User: The target is a SnoaL-like domain-containing protein from Mycobacterium.

Target sequence: MGRLPVPLPGPVRKAINAVNAGDTRSLLALFTPNTGYVKDWGRKFRGSEAIRSWSNREFIGRHVKLQVATFYLTDEGDTVVIAEVGGFGFKSPCAFTFHVDGELLTNMRTCRY

Starting binder sequence: SDEVEIRVRLGKATFLFIIRRDSPDSLEVSVRREGKKVRAVMANIVPAEQLAKTLATYIEALAAYVAQEQ

This is the structural model for those sequences.
Amino acid sequence: MGRLPVPLPGPVRKAINAVNAGDTRSLLALFTPNTGYVKDWGRKFRGSEAIRSWSNREFIGRHVKLQVATFYLTDEGDTVVIAEVGGFGFKSPCAFTFHVDGELLTNMRTCRY
Amino acid sequence: SDEVEIRVRLGKATFLFIIRRDSPDSLEVSVRREGKKVRAVMANIVPAEQLAKTLATYIEALAAYVAQEQ
């Protein structure tokens, strides 16, 4: 039971909530305009249209659910989240990395699930 | 104290696992990347008998994460 001092950074929490709600619009709104990107196994999807297309194909469109297990935050603005990705019960462990700039994400790096 | 530290090298990165007793039957497990200045960590509370499985799970996720950094 963790009464821990630091919650997830706001944009990271909102991104995870958007994914779990299937809310593509809210997820896209969290990325820095024009420059925000998703990196998926060396592929980079920059800008809202590219991210939306990737998400509809590989992410939210696949109805993924994220169950956060543990995370840490660095002074450089990275949040590394270890989560289980699946629908019901534990399926695949993943480490997601979010780079936070203020209330926005400059990027999110995913894993293969 | 009852804190155990385990260092795991995955590619060019080293991860520090910190394990502490939470109760007679549970452990607090956290991880961070060594060599980065870490501001905060959220640990997970797991049944003690699941420690090996928990570590293997986190290592699998982090190995993939490091592989993507290339």
């Amino acid at each position: 039971m963790g009464r821990l001092p630091v919650p997830l950074p706001g944009p990271v929490r909102k991104a995870i909530n958007a994914v779990n709600a299937g809310d593509t619009r809210s997820l896209l709104a969290l990325f820095t305009p024009n420059t925000g990107y998703v990196k998926d196994w060396g592929r980079k999807f920059r800008g809202s249209e590219a991210i939306r297309s990737w998400s509809n194909r590989e992410f939210i469109g696949r109805h993924v659910k994220l169950q956060v297990a543990t995370f840490y935050l660095t002074d450089e603005g990275d949040t590394v989240v270890i989560a289980e990705v699946g629908g019901f019960g534990f399926k695949s462990p993943c480490a997601f990395t979010f780079h936070v700039d203020g209330e926005l994400l400059t990027n999110m790096r995913t894993c293969r699930y | 104290s009852d804190e155990v530290e385990i260092r795991v090298r995955l590619g060019k990165a080293t991860f520090l696992f910190i394990i502490r007793r939470d109760s007679p039957d549970s452990l607090e497990v956290s991880v961070r990347r060594e060599g980065k200045k870490v501001r905060a960590v959220m640990a997970n509370i797991v049944p003690a008998e699941q420690l090996a499985k928990t570590l293997a799970t986190y290592i699998e996720a982090l190995a993939a994460y490091v592989a993507q950094e290339q």

All structures and binding effects here are computed, and none has been tested by experiment.

Is complex formation with the target predicted to be favored or disfavored by R39E?

Expert: Strongly disfavored. In the binder's fourth strand, R39 makes a backbone hydrogen bond with target L73 and rests against it. Glutamate keeps the bond but lies against target D75 instead, and binder N44 loses touch with target A69. Placing a negative charge beside an aspartate is a likely source of the penalty.

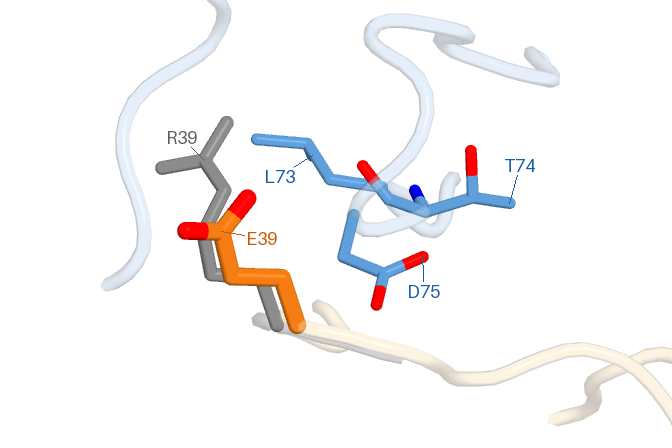
R39E near target L73, T74 and D75, with the old side chain in gray, the new one in orange and target residues in blue. Each close-up shows one of several predicted models, with close polar atoms joined by dashes; a bond that most other predictions lack is treated as absent in the text.

User: How would L62I change the modeled interaction?

Expert: It would weaken it. Both leucine and isoleucine at this position in the binder's helix touch target I82, so the contacts don't explain the drop. Isoleucine branches close to the backbone, which may suit the helix less well.

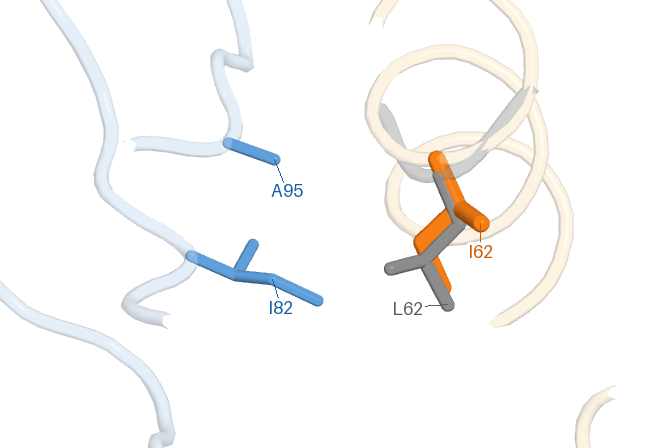
L62I with target I82 and A95.

User: Suppose I'm considering the V38L mutant. Is it expected to bind better or worse than the baseline?

Expert: Much worse. This residue sits in the binder loop leading into the fourth strand, and it meets target Y72 before and after the mutation. Farther away, binder N44 and Y58 both lose contact with target A69, suggesting that the longer side chain shifts how the binder sits.

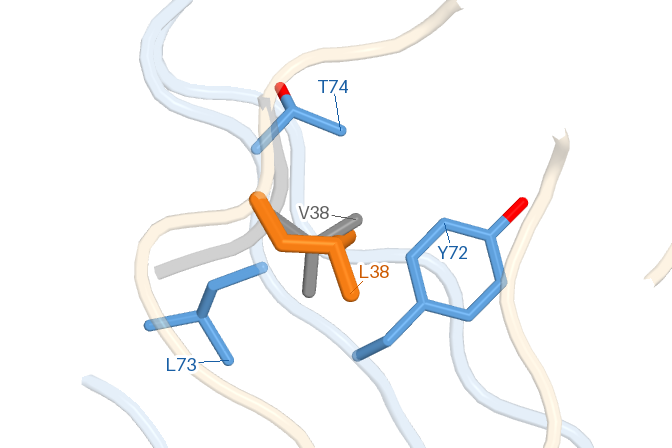
V38L with target Y72, L73 and T74.

User: Up, down or flat: predicted binding after M42Q?

Expert: Flat. In the binder's fourth strand, M42 hydrogen-bonds through its backbone to target T70 and F71, and also leans on F71. Glutamine preserves all of this and adds a hydrogen bond to the backbone of target V6. The site seems to accept a polar side chain, though the extra bond brings no clear benefit.

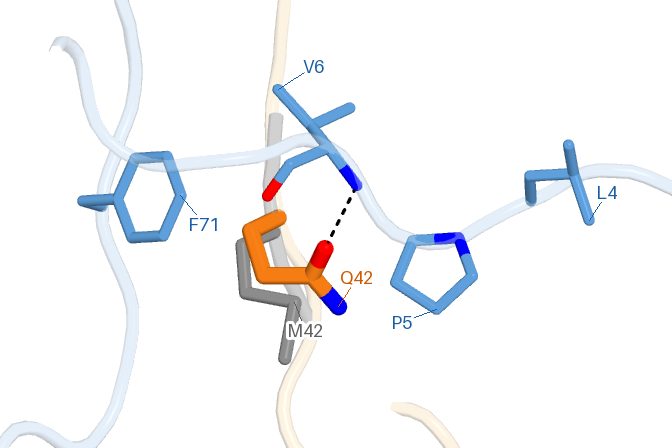
M42Q with target L4, P5, V6 and F71.

User: Does the V41W mutant gain or lose predicted affinity compared with the baseline?

Expert: It loses a great deal. Binder V41, in the same strand, lies against target Y72. Tryptophan still reaches that ring, but binder N44 and Y58 come away from target A69. The indole is probably too bulky to let the neighboring surfaces close together.

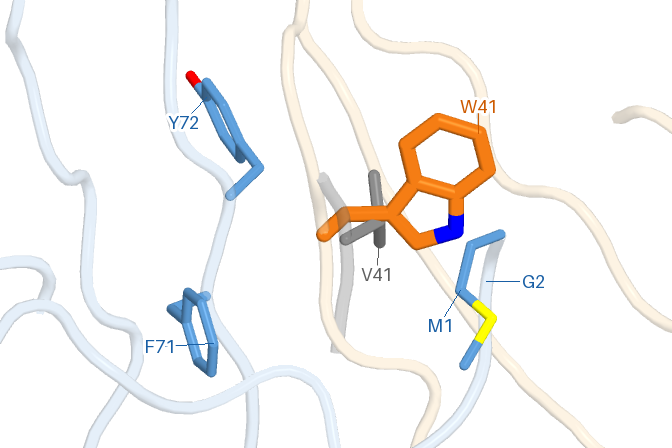
V41W with target M1, G2, F71 and Y72.

User: Do the predictions favor or disfavor the complex after R33L?

Expert: They disfavor it. R33, in the binder's third strand, contacts target Y72, and so does leucine, which leaves the cause unclear. A branched, nonpolar side chain may be a poorer partner here than a flexible one with a polar tip.

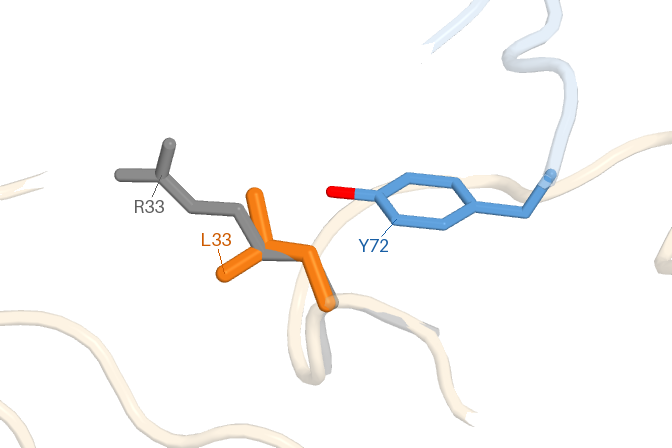
R33L with target Y72.

User: What would F15L do to the interaction?

Expert: It is predicted to weaken it. F15, in the binder's second strand, only grazes target Y72, and leucine makes no lasting contact with the target. Binder A40 also loses target V6, and binder Y58 loses target A69. The aromatic ring may therefore matter mostly as support for the binding face.

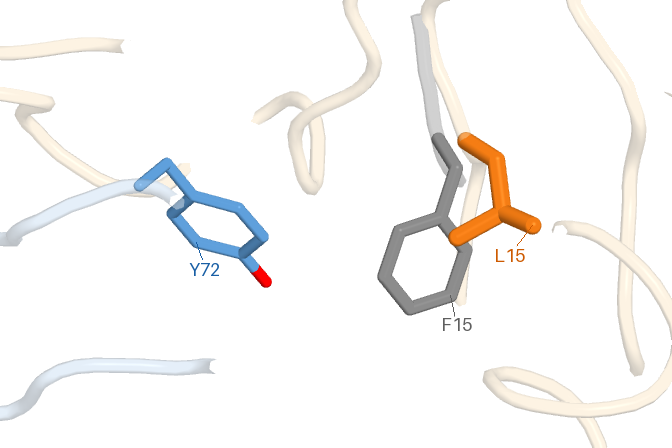
F15L with target Y72.

User: If I ordered K36H, should I expect better or worse binding than the baseline?

Expert: Worse, by the predictions. K36 reaches from a binder loop to form a salt bridge with target E76. Histidine is shorter and mostly uncharged at neutral pH, and it finds no stable partner on the target. Losing the charge pair plausibly accounts for the decline.

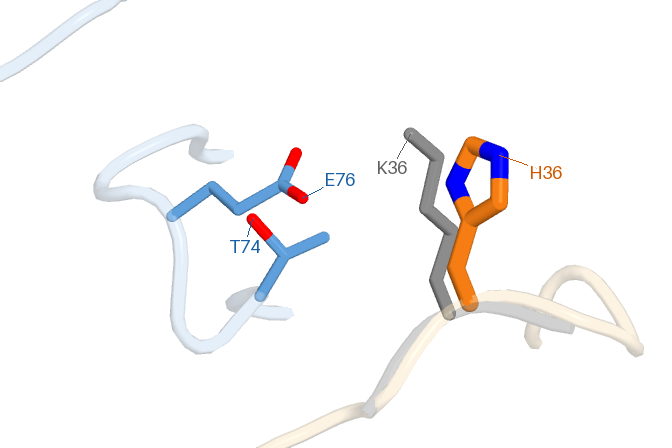
K36H with target T74 and E76.

User: Does computed binding go up, go down or stay flat with M42N?

Expert: Up, and this mutant becomes the baseline. Asparagine retains the backbone bonds to target T70 and F71 and the contact with F71, while adding a hydrogen bond to T70. Binder N44 now hydrogen-bonds to the backbone of target A69, although N44 and Y58 give up their packing against that residue. Since glutamine made no difference, polarity alone seems insufficient. The shorter amide probably has the right reach for T70.

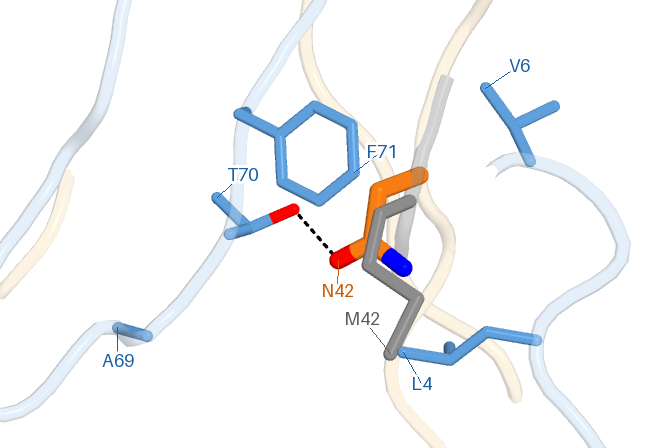
M42N with target L4, V6, A69, T70 and F71.

User: Explain whether Y58W gains or loses affinity against this new baseline.

Expert: It loses predicted affinity. Y58, on the binder's helix, covers target T70 and I82. Tryptophan extends that coverage to target A69, but binder N42 loses its newly acquired hydrogen bond to T70. The larger ring may disturb a polar contact worth more than the added surface.

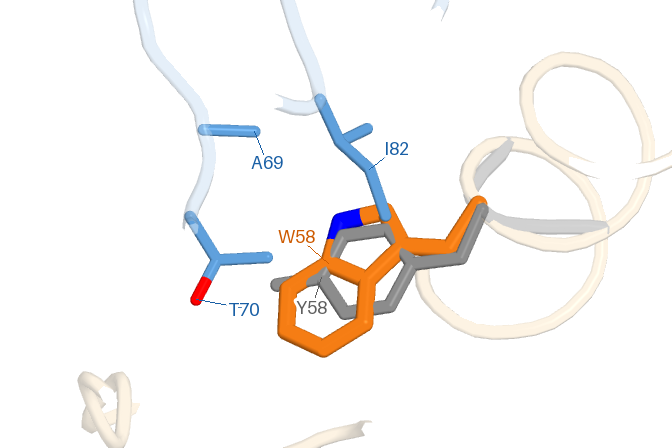
Y58W with target A69, T70 and I82.

User: Is formation of the modeled complex favored or disfavored by Y65M?

Expert: Favored, so Y65M is carried forward with M42N as the baseline. Farther along the binder's helix, Y65 touches target A95 and hydrogen-bonds to target T97. Methionine gives up that bond, stays against A95 and reaches target V80. A flexible, nonpolar chain apparently fits this hydrophobic patch better than a rigid ring does.

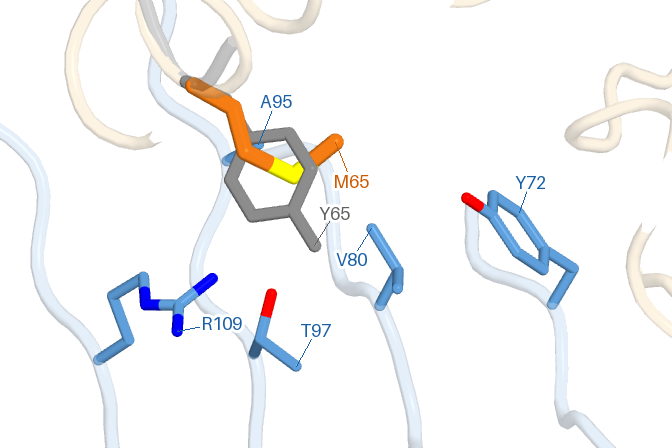
Y65M with target Y72, V80, A95, T97 and R109.

User: How would T57S affect the interaction?

Expert: It likely wouldn't change the predicted strength, so the baseline stays. This binder helix position trades contact with target P93 for a hydrogen bond to target E84. Binder N42 switches a hydrogen bond from target T70 to the backbone of target V6, and binder N44 goes from bonding with target A69 to simply touching it. Binder V38 gains contact with target Y72, while binder R39 leaves target D75. These exchanges appear to cancel out.

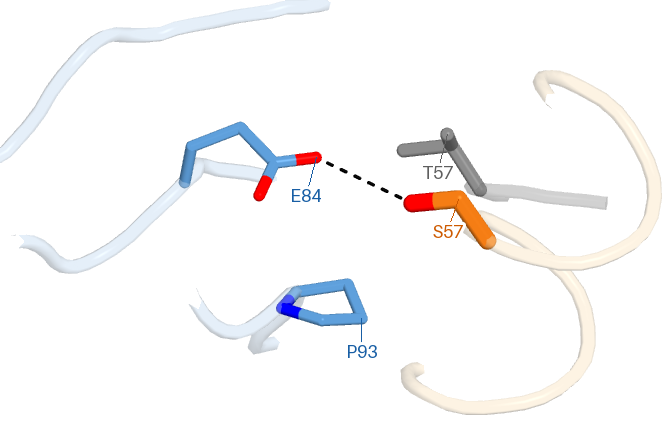
T57S with target E84 and P93.

User: Would F15Y be expected to bind better or worse than the baseline?

Expert: About the same, and it isn't kept. Like phenylalanine, tyrosine at this binder position just brushes target Y72. Together with the drop for leucine, that suggests the ring is useful and the added hydroxyl matters little.

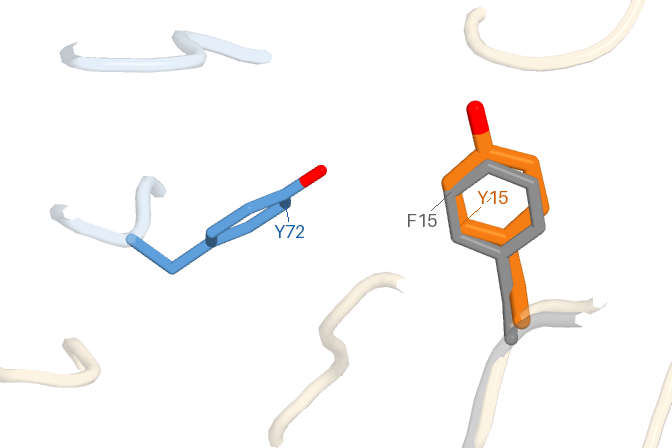
F15Y with target Y72.

User: Up, down or flat for A40S in the predictions?

Expert: Down. In the binder's fourth strand, A40 sits against target V6 and shares a backbone hydrogen bond with target L73. Serine maintains both, so no lost contact explains the result. Its hydroxyl may be costly to bury beside nonpolar V6.

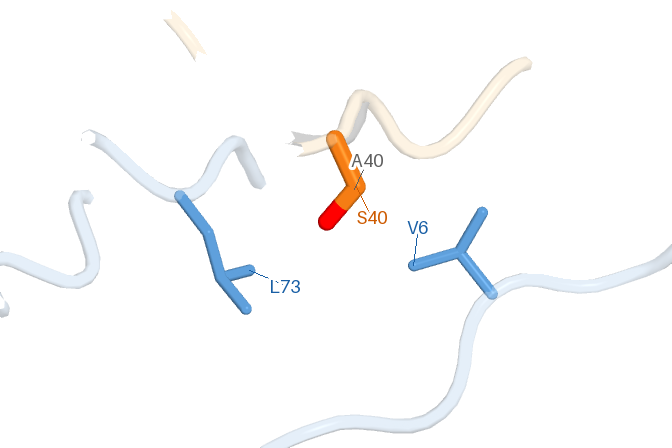
A40S with target V6 and L73.

User: Is affinity gained or lost with R39I?

Expert: Neither; predicted affinity is conserved, and the baseline keeps arginine. Isoleucine retains the backbone bond to target L73 and the contacts with L73 and D75, and also touches target T74. Binder V38 gains contact with target Y72. A positive charge thus seems dispensable here, which supports the idea that glutamate suffered from its negative charge.

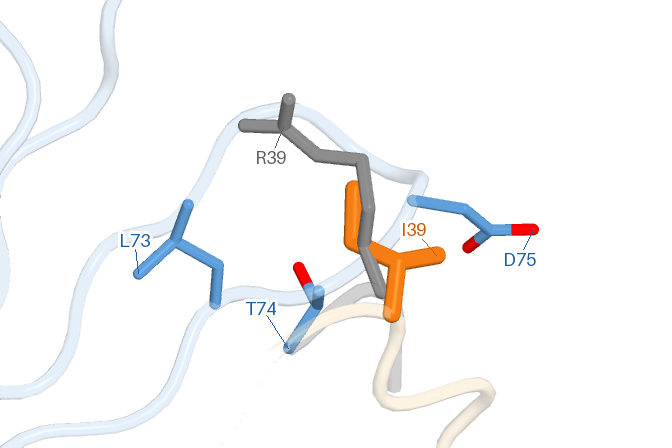
R39I with target L73, T74 and D75.

User: Is complex formation expected to be favored or disfavored by R33Q?

Expert: Neither, and the baseline is unchanged. Glutamine in the binder's third strand lies against target Y72, as arginine does. Leucine fared worse here, albeit on an earlier baseline, so a flexible chain with a polar end may count for more than the charge.

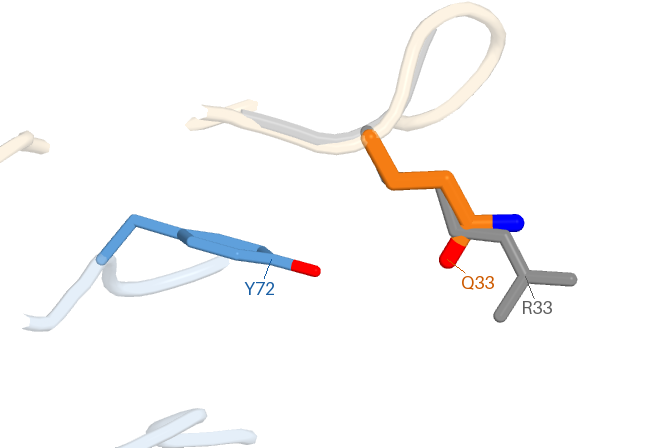
R33Q with target Y72.

User: How would the modeled interaction respond to V31P?

Expert: It would weaken. V31, also in the binder's third strand, makes only glancing contact with target T70, Y72 and I82. Proline sits more firmly against T70 and Y72, but binder R33 loses its contact with Y72. Proline lacks a backbone NH and restricts the chain's geometry, so it may distort the strand.

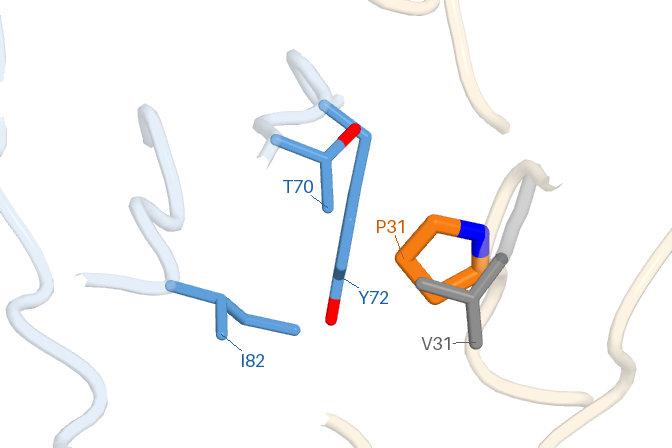
V31P with target T70, Y72 and I82.

User: Should I expect N42P to bind better or worse than the baseline?

Expert: The prediction is far worse. Binder N42 loses all its hydrogen bonds to target T70 and F71 on becoming proline, leaving only a nonpolar contact with F71. Binder R33 also parts from target Y72. With neither a backbone NH nor a side-chain amide, proline probably breaks the strand pairing at this point.

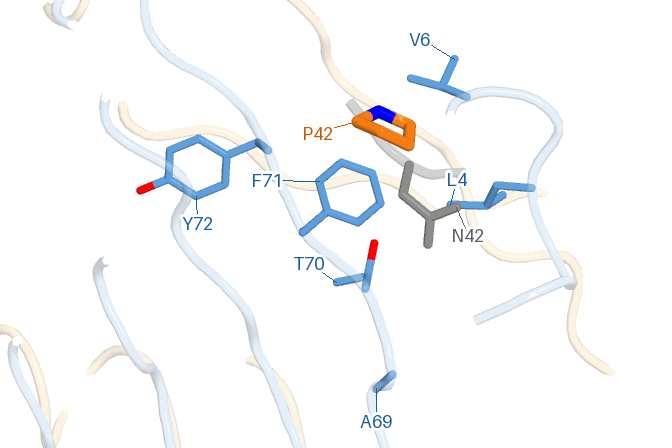
N42P with target L4, V6, A69, T70, F71 and Y72.

User: Which design comes out best overall?

Expert: The M42N/Y65M mutant, which is predicted to bind far better than the starting binder, with a confidently modeled interface.

Final sequence: SDEVEIRVRLGKATFLFIIRRDSPDSLEVSVRREGKKVRAVNANIVPAEQLAKTLATYIEALAAMVAQEQ

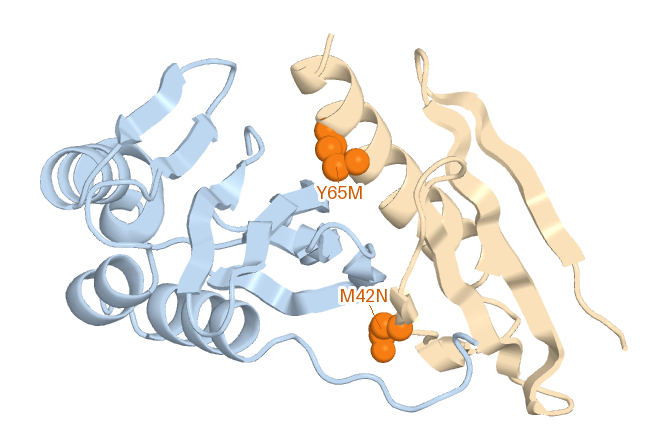
The whole final complex, with the target in pale blue, the binder in pale orange and the side chains that differ from the start as orange spheres.

User: What does this target want from a binder?

Expert: The predictions favor a strand paired with the target's own, with backbone hydrogen bonds from binder K37, R39, A40 and N42 to the target stretch from T70 to D75. Along it, they prefer a short amide at binder position 42 to bond with target T70, and small nonpolar residues at 40 and 41 against target V6 and Y72. Position 39 accepts arginine or isoleucine. Nearby, the binder does best with valine at 38, an aromatic ring at 15 and arginine or glutamine at 33. Lysine at 36 is preferred to histidine, although its salt bridge is not seen in the final model.

The binder's helix supplies the other half of the interface. Its Y58, A61, L62 and M65 cover the largely nonpolar target surface around V80, I82, P93 and A95, while Q68 hydrogen-bonds to target W41 and T110. Tyrosine is favored at 58, leucine at 62 and flexible methionine at 65, and either threonine or serine serves at 57.

The predictions argue against proline at binder strand positions 31 and 42, a negative charge at 39 beside target D75, a hydroxyl at 40, and extra bulk at 38, 41 or 58. Added contacts help little here unless the strand pairing and its neighboring hydrogen bonds stay intact.